# Side-chain edits in a nanobody against a Roadblock/LAMTOR2 domain protein

The target was a Roadblock/LAMTOR2 domain-containing protein from Nitrosarchaeum sp.

Target sequence: MISYDEICEVLLRVDPSIRYVGILDGEKITFRKRTGLYSLLNTSENVKSATHALMRWQSRRVFAAKFGMPLYAMAEYKLIKRVTMQLKGNVILLVSMDKDAPHDKIIKKLLKIKEKLSTDT

Starting nanobody, numbered sequentially along the chain: QVQLVESGGGPVEAGGSLRLSCAASGRTSDISAMAWFRQAPGKEREFLSVLLPEFDLISIADSVKGRFTMSRDPAKITVYLQMNGLKPEDTAVYYCAAVNNNPFRGLFNPEYYDDWGQGTQVTVSS

The two are predicted to dock like this:
Amino acid sequence: MISYDEICEVLLRVDPSIRYVGILDGEKITFRKRTGLYSLLNTSENVKSATHALMRWQSRRVFAAKFGMPLYAMAEYKLIKRVTMQLKGNVILLVSMDKDAPHDKIIKKLLKIKEKLSTDT
Amino acid sequence: QVQLVESGGGPVEAGGSLRLSCAASGRTSDISAMAWFRQAPGKEREFLSVLLPEFDLISIADSVKGRFTMSRDPAKITVYLQMNGLKPEDTAVYYCAAVNNNPFRGLFNPEYYDDWGQGTQVTVSS
Repeated sequence: MISYDEICEVLLRVDPSIRYVGILDGEKITFRKRTGLYSLLNTSENVKSATHALMRWQSRRVFAAKFGMPLYAMAEYKLIKRVTMQLKGNVILLVSMDKDAPHDKIIKKLLKIKEKLSTDT
Repeated sequence: QVQLVESGGGPVEAGGSLRLSCAASGRTSDISAMAWFRQAPGKEREFLSVLLPEFDLISIADSVKGRFTMSRDPAKITVYLQMNGLKPEDTAVYYCAAVNNNPFRGLFNPEYYDDWGQGTQVTVSS
């Protein structure tokens, strides 16, 4: 089956405005970033940021019986945009992109790819 | 069943360019991924690039990024590999491959591709 490294490589190519794709599974983060970019966060900060995203995702699931399962969450900062999705169980996908990124288009494609990743055969 | 035919290989001087083509025929409407691989003498097949038509998405191996590009005919039955800045280490048989099932089973692994062309030889001289 496709690995986290392969998933990150594929998702990084969804749009040229994507800066970073990371997958948090437990305390391990697998990631790829756009060539030539300096990391805004060091390794410890990336894990902390991803862990906080997981905690926020867990909080959103509280109302799943009423609203359905959450599909994605987005935070828009002055300098970047960040999208969070659940891949499976407590495995969290994080995608950061340029502040001018076409986030609606990117999110639609990410959700379609996620559906294919979860399909048996 | 998809038949794949590569063309465009041949001898080329170092620093030169070649454009490889892969024409697909047969049951092409179900193709979920098309990829380029190469095999140098005595080595295993190396992933170069993949197209996922459903997502209009191309991924290129880091080893050739910036020199090789993949594209397709708008009719989607032919894919191309444009190779620039060729080096003697690019000497290999170049293969086109296709799969018609879930493409996320192993995009970079030749074992997951069902249909293969016979290959086209690229020879880069100093």

All structures and binding outcomes described here were computed rather than measured.

## Leu57Trp and Phe108Tyr

The binder's Leu57, in CDR2, lay against the target's helical residues Val10, Arg13 and Val14, while Phe108, in CDR3, rested on Glu6. With Leu57Trp and Phe108Tyr, the binder was predicted to bind more tightly, and this mutant became the incumbent.

Trp57 covered the target's Glu6, Val10 and Arg13 and hydrogen-bonded to Glu9, while Tyr108 touched Met1 and hydrogen-bonded to Glu6. Both new rings carry hydrogen-bond donors, which probably suited these glutamates. The pose also shifted: the binder's Phe55 left Lys109 and Lys112 for Val10 and Val14, Asp56 gained a backbone bond to Arg13, and Glu54 lost its salt bridge with Lys116.

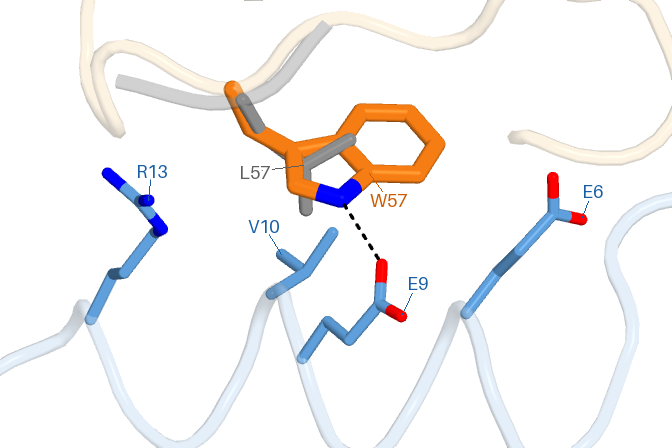
Leu57Trp by target Glu6, Glu9, Val10 and Arg13, with the old binder laid onto the new pose (old side chain gray, new orange, target residues blue). The close-ups each come from a single predicted structure, whose polar contacts are dashed; the text counts only contacts that most of the models share.

## Ser59Gly and Pro103Val

Ser59, in CDR2, grazed the target's Glu6, and Pro103, in CDR3, grazed its Lys116. In the Ser59Gly/Pro103Val mutant, the predicted association was far weaker than in the incumbent. No reliable pose emerged. Such marginal contacts do not explain the loss, though both edits could have loosened the backbone.

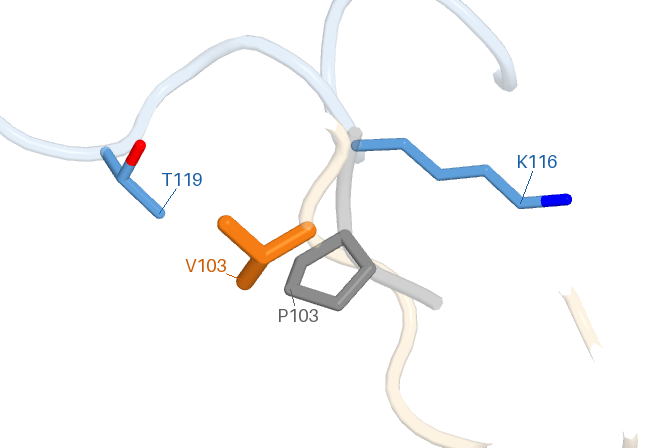
Pro103Val with target Lys116 and Thr119.

## Phe55Thr and Pro103Glu

Phe55, in CDR2, sat on the target's Val10, Val14 and Ile113, while Pro103 only brushed Lys116. For Phe55Thr with Pro103Glu, the predicted outcome was a large loss of affinity. The binder could not be placed with confidence. Threonine may have been too small for this hydrophobic patch, but the proline was also gone.

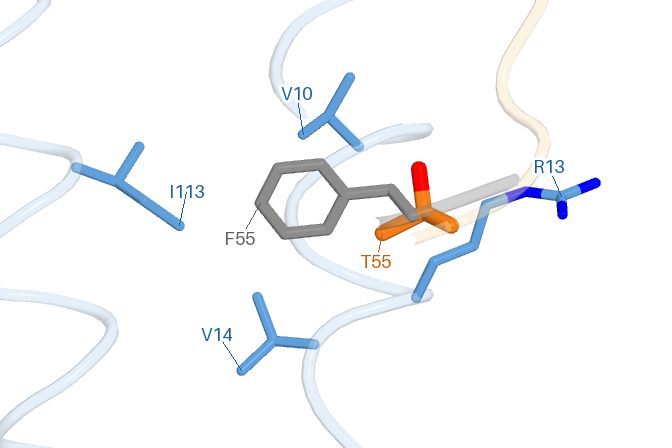
Phe55Thr, laid onto the earlier design's pose, with target Val10, Arg13, Val14 and Ile113.

## Leu52Phe and Pro103Ile

Leu52, in CDR2, just reached the target's Val10, as Pro103 did Lys116. Carrying Leu52Phe and Pro103Ile, the binder was expected to bind far more loosely. Its position was uncertain. A rigid ring at 52 might have crowded the interface, or CDR3 might have needed its proline.

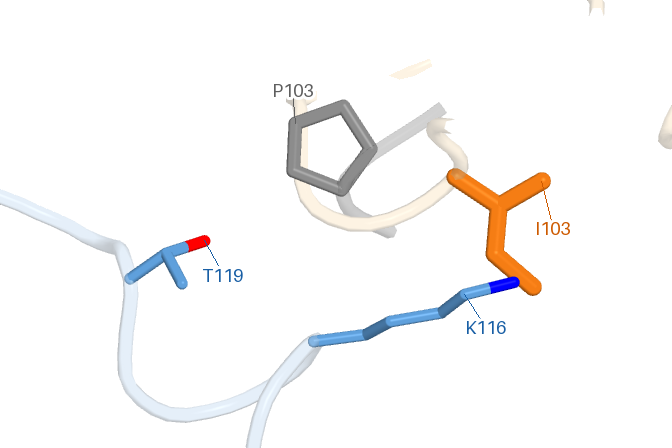
Pro103Ile, laid onto the earlier design's pose, with target Lys116 and Thr119.

## Asn101Gln and Phe104Gln

In CDR3, Asn101 made no lasting target contact, whereas Phe104 nestled among the target's Ile2, Ile113, Lys116 and Leu117. In the Asn101Gln/Phe104Gln mutant, modelled binding was much weaker than in the incumbent. No dependable complex resulted. Putting a polar amide into a largely aliphatic site was the likelier cause.

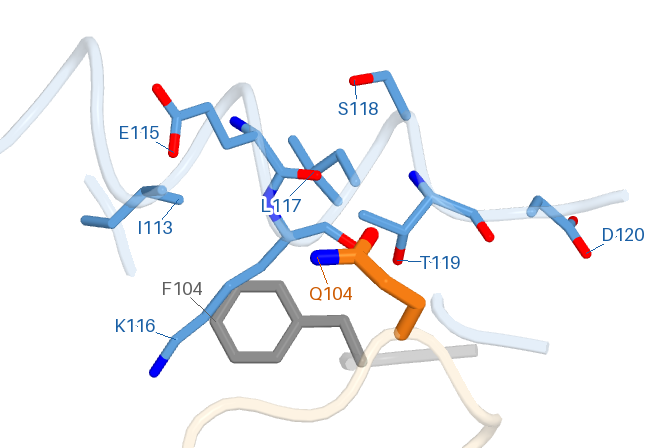
Phe104Gln, laid onto the earlier design's pose, with target Ile113 and Glu115 through Asp120.

## Phe104Tyr and Arg105Asn

Beside Phe104 and its hydrophobic site, the binder's Arg105 leaned on the target's Asp120. The prediction for Phe104Tyr with Arg105Asn was a steep fall in affinity. The pose was unresolved. The site may have had no room for a hydroxyl, although removing a positive charge near Asp120 could also have mattered.

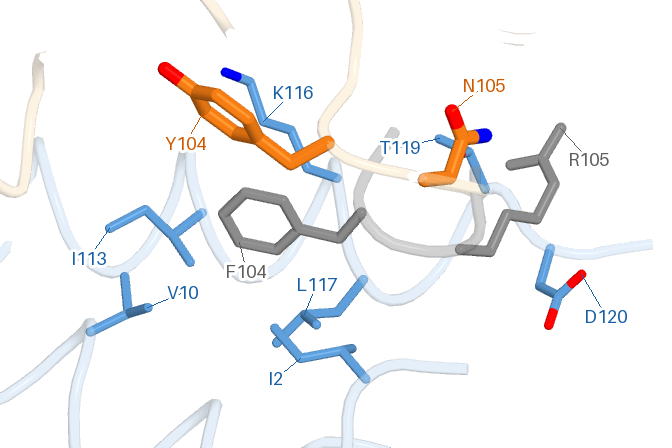
Phe104Tyr and Arg105Asn, laid onto the earlier design's pose, with target residues including Ile2, Ile113, Leu117 and Asp120.

## Trp57Tyr and Pro103Asp

Trp57 spanned the target's Glu6, Val10 and Arg13 and bonded to Glu9, while Pro103 skimmed Lys116. With Trp57Tyr and Pro103Asp, the binder was predicted to hold the target far more loosely. No trustworthy pose was found. Tyrosine offers less surface than tryptophan, but its effect could not be separated from the loss of proline.

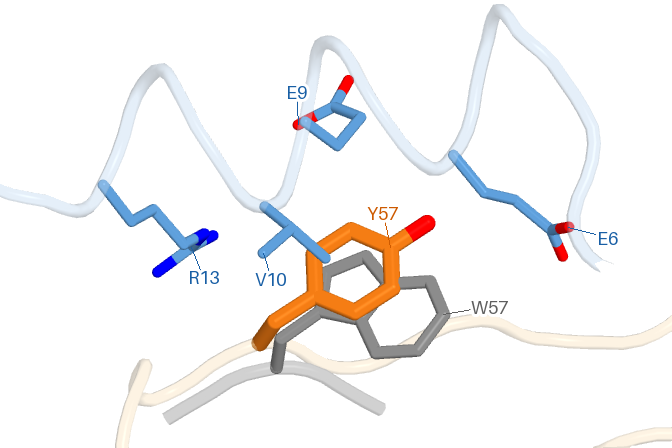
Trp57Tyr with target Glu6, Glu9, Val10 and Arg13.

## Trp57Phe and Pro103Ile

The same residues, Trp57 on the target's helix and Pro103 near its Lys116, were edited differently. In the Trp57Phe/Pro103Ile mutant, the computed interaction was far weaker than in the incumbent. The placement was again doubtful. Phenylalanine cannot donate a hydrogen bond to Glu9, yet every replacement of Pro103 had accompanied a large loss, suggesting that its ring held CDR3 in shape.

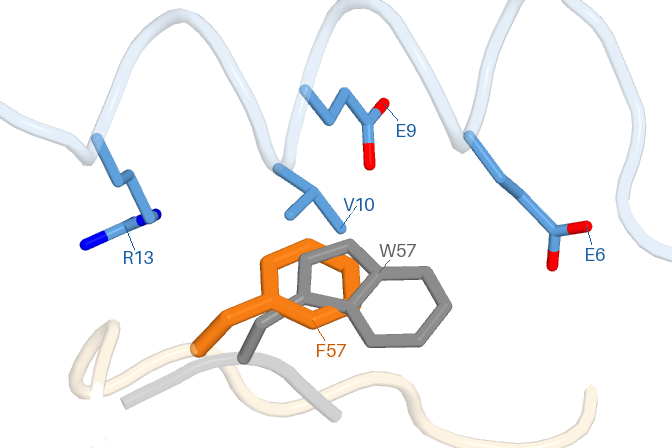
Trp57Phe with target Glu6, Glu9, Val10 and Arg13.

## Arg105His and Tyr112Arg

In CDR3, Arg105 lay against the target's Asp120, and Tyr112 had no persistent partner on the target. For Arg105His with Tyr112Arg, the predicted outcome was a gain of affinity, and the mutant became the incumbent.

His105 touched the target's Met1 and Thr119 and hydrogen-bonded to the backbone of Lys116, Leu117 and Thr119. Arg112 grazed Asp120 and Thr121, and the binder's Phe104 gained a backbone bond with Ile2. The compact imidazole, able to donate and accept hydrogen bonds, plausibly suited the exposed backbone where the target's last helix ends, though neither edit was tested alone.

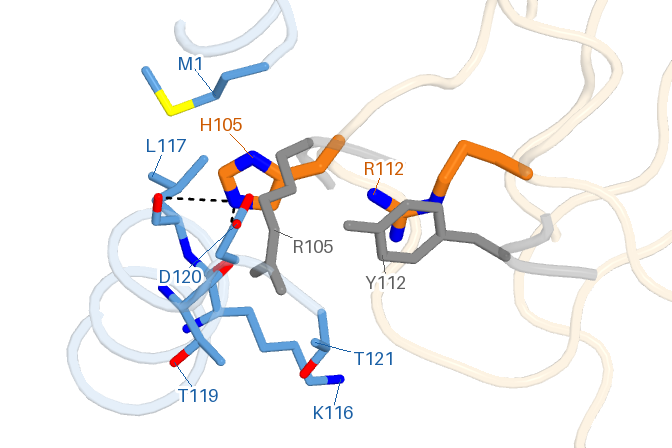
Arg105His and Tyr112Arg with target Met1, Lys116, Leu117, Thr119, Asp120 and Thr121.

## Leu52Met and Ser59Arg

Leu52 and Ser59 made only glancing contact with the target's Val10 and Glu6, respectively. Given Leu52Met and Ser59Arg, the binder was predicted to bind more tightly, and both edits passed into the new incumbent.

Met52 settled onto Val10, and Arg59 formed a salt bridge with Glu6. The longer side chains apparently closed gaps with matching chemistry, nonpolar against valine and cationic against glutamate. The binder's His105 added a bond to the backbone of Met1 and contact with Leu117, while Phe104 lost touch with Val10.

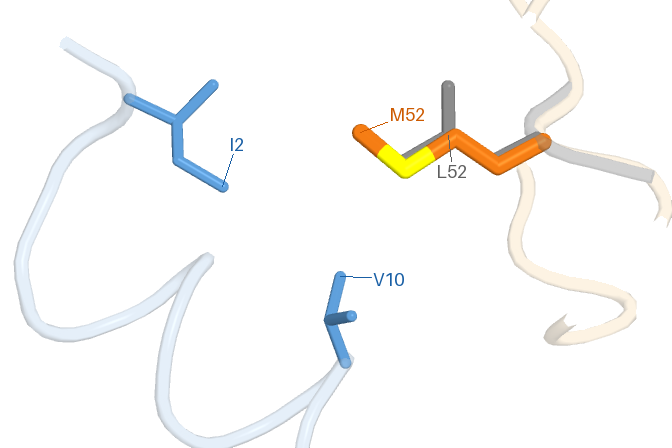
Leu52Met with target Ile2 and Val10.

## Phe55Met and His105Leu

Phe55 covered the target's Val10, Val14 and Ile113, and His105 bonded to the backbone of Met1, Lys116, Leu117 and Thr119. In the Phe55Met/His105Leu mutant, predicted binding was far weaker than in the incumbent.

Met55 kept both valines and reached Arg13 but lost Ile113. Leu105 made only a backbone bond with Met1 and a contact with Thr121, and the binder's Asn102 lost its bond to Thr119. Leucine's inability to form side-chain hydrogen bonds probably contributed.

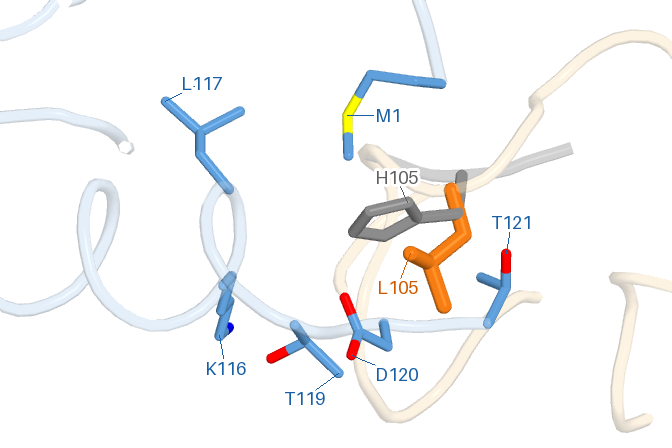
His105Leu with target Met1, Lys116, Leu117, Thr119, Asp120 and Thr121.

## Phe104Leu and His105Arg

Phe104 filled its hydrophobic site and shared a backbone bond with the target's Ile2, while His105 linked the target's two ends. Phe104Leu with His105Arg gave a large predicted loss of affinity. No convincing pose remained. Arginine at 105 had supported a pose in earlier designs, so suspicion fell on leucine underfilling the site, compounded by the missing histidine bonds.

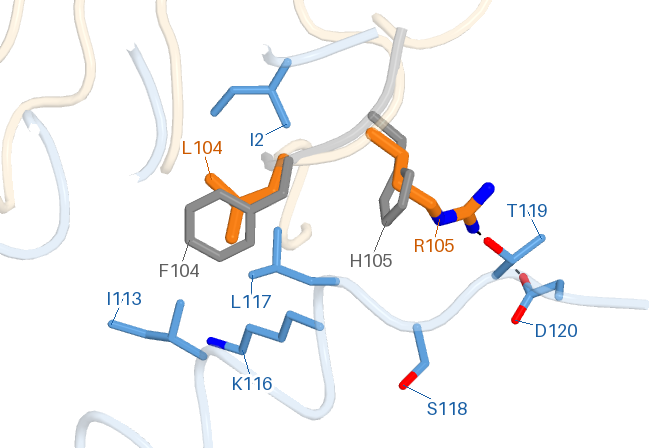
His105Arg and Phe104Leu with target Ile2, Ile113 and Lys116 through Asp120.

## Arg59Lys and Arg112Lys

Arg59 paired with the target's Glu6, and Arg112 hydrogen-bonded to the backbone of its Thr121. With Arg59Lys and Arg112Lys, the binder was expected to bind about as tightly as the incumbent, which was retained. Lys59 preserved the salt bridge, whereas Lys112 only brushed Asp120, and the binder's Asn102 gained contact with Thr121. Either cation seemed to serve at 59, and the bond from 112 appeared dispensable.

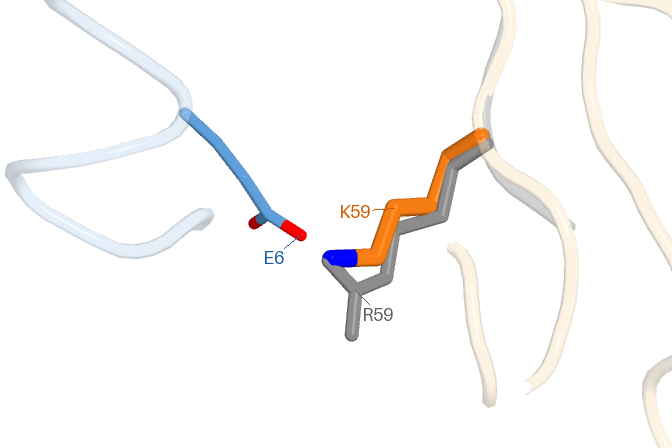
Arg59Lys with target Glu6.

## Phe55Glu and Phe104Val

Phe55 and Phe104 occupied neighbouring hydrophobic patches that shared the target's Ile113. In the Phe55Glu/Phe104Val mutant, modelled binding was much weaker than in the incumbent. The binder had no well-defined position, presumably because one patch now faced a charge and the other a side chain too small to fill it.

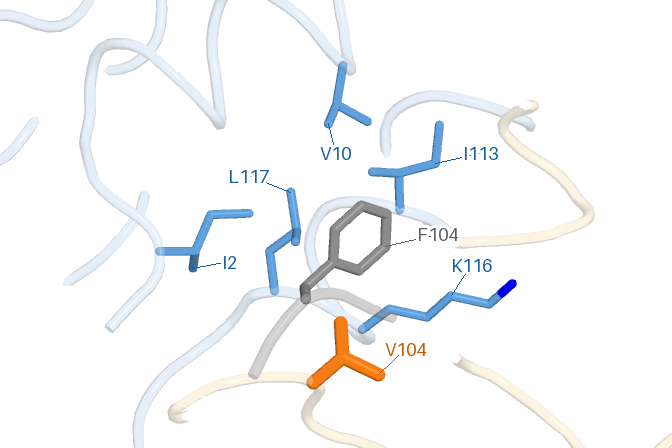
Phe104Val with target Ile2, Val10, Ile113, Lys116 and Leu117.

## Asp56Lys and Arg59Lys

Asp56, in CDR2, bonded through its backbone to the target's Arg13, and Arg59 paired with Glu6. For Asp56Lys with Arg59Lys, the predicted outcome was essentially unchanged affinity, and the incumbent stood. Both interactions survived. The charge reversal at 56 was probably tolerated because the contact did not involve the side chain.

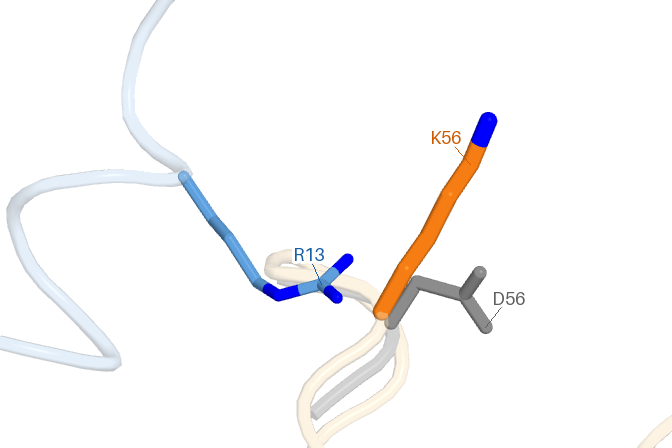
Asp56Lys with target Arg13.

## Asn102Gln and His105Asn

Asn102, in CDR3, touched the target's Lys116 and bonded to the backbone there and at Thr119, close to the bonds made by His105. Bearing Asn102Gln and His105Asn, the binder was predicted to bind far more loosely.

Gln102 made no stable contact, and Asn105 bonded to the target's Ile2 and Asp120 instead of the helix end. The binder's Met52 slipped off Val10, and Phe104 lost its bond with Ile2 while gaining contact with Val10. Polarity alone seemed insufficient, as these bonds probably required side chains of particular length and shape.

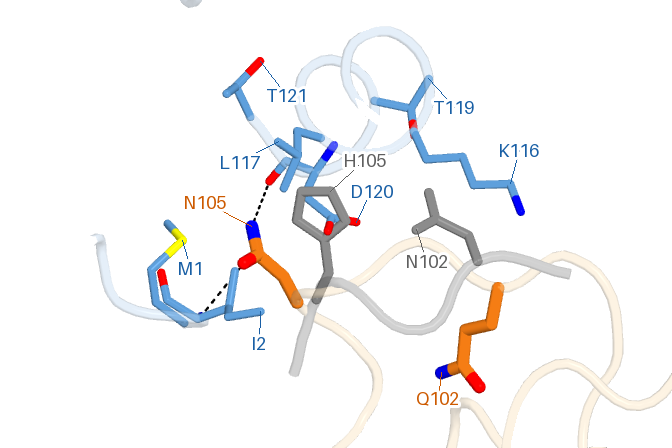
His105Asn and Asn102Gln with target residues including Met1, Ile2, Lys116, Thr119 and Asp120.

## Tyr108Lys and Arg112Asp

Tyr108 hydrogen-bonded to the target's Glu6, and Arg112 to the backbone of its Thr121. The prediction for Tyr108Lys with Arg112Asp was a large loss of affinity.

Neither new residue held a contact, even though lysine might have paired with Glu6. The binder's Asn102 lost its bond to Thr119, and His105 its bonds to Met1 and Leu117. The tyrosine ring may have braced CDR3, or Asp112 may have been repelled by the target's Asp120.

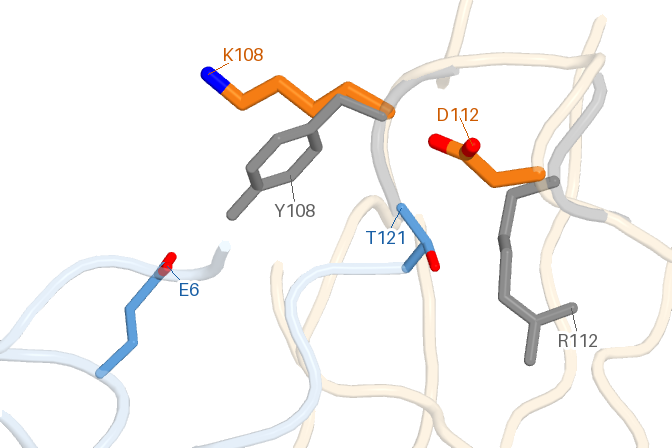
Arg112Asp and Tyr108Lys with target Glu6 and Thr121.

## The resulting design

The best design carried Leu52Met, Leu57Trp, Ser59Arg, Arg105His, Phe108Tyr and Tyr112Arg. It had a confidently modelled interface and was predicted to bind far more tightly than the starting nanobody.

Final sequence: QVQLVESGGGPVEAGGSLRLSCAASGRTSDISAMAWFRQAPGKEREFLSVLMPEFDWIRIADSVKGRFTMSRDPAKITVYLQMNGLKPEDTAVYYCAAVNNNPFHGLYNPERYDDWGQGTQVTVSS

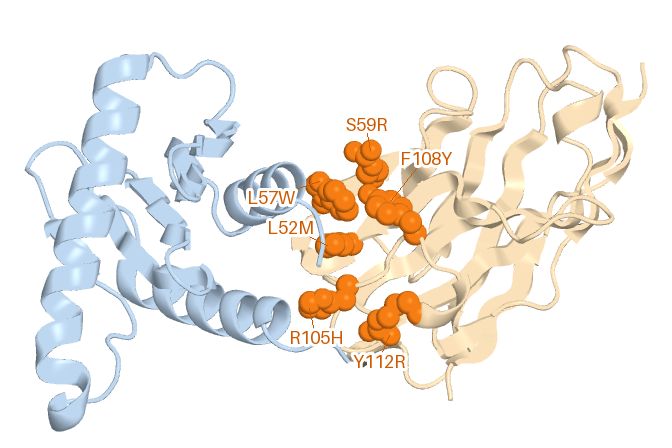
The final complex, with the target pale blue, the binder pale orange and side chains that differ from the start as orange spheres.

## What the target wants from a binder

The predictions favored a hydrophobic core, with the binder's Phe55 on the target's Val10, Val14 and Ile113, Phe104 among Ile2, Ile113, Lys116 and Leu117, and Met52 against Val10. Along the acidic face of the first helix, they favored tryptophan at 57 for Glu9, and tyrosine at 108 with arginine or lysine at 59 for Glu6. The backbone around the target's Lys116 to Thr119 was best matched by Asn102 and His105. Position 56 accepted either charge, and 112 either cation.

The predictions disfavored replacing either core phenylalanine, Pro103 or His105, as well as mutants that shrank Trp57, lengthened Asn102, or combined lysine at 108 with an acid at 112. Because edits always came in pairs, these preferences for individual positions remain inferences.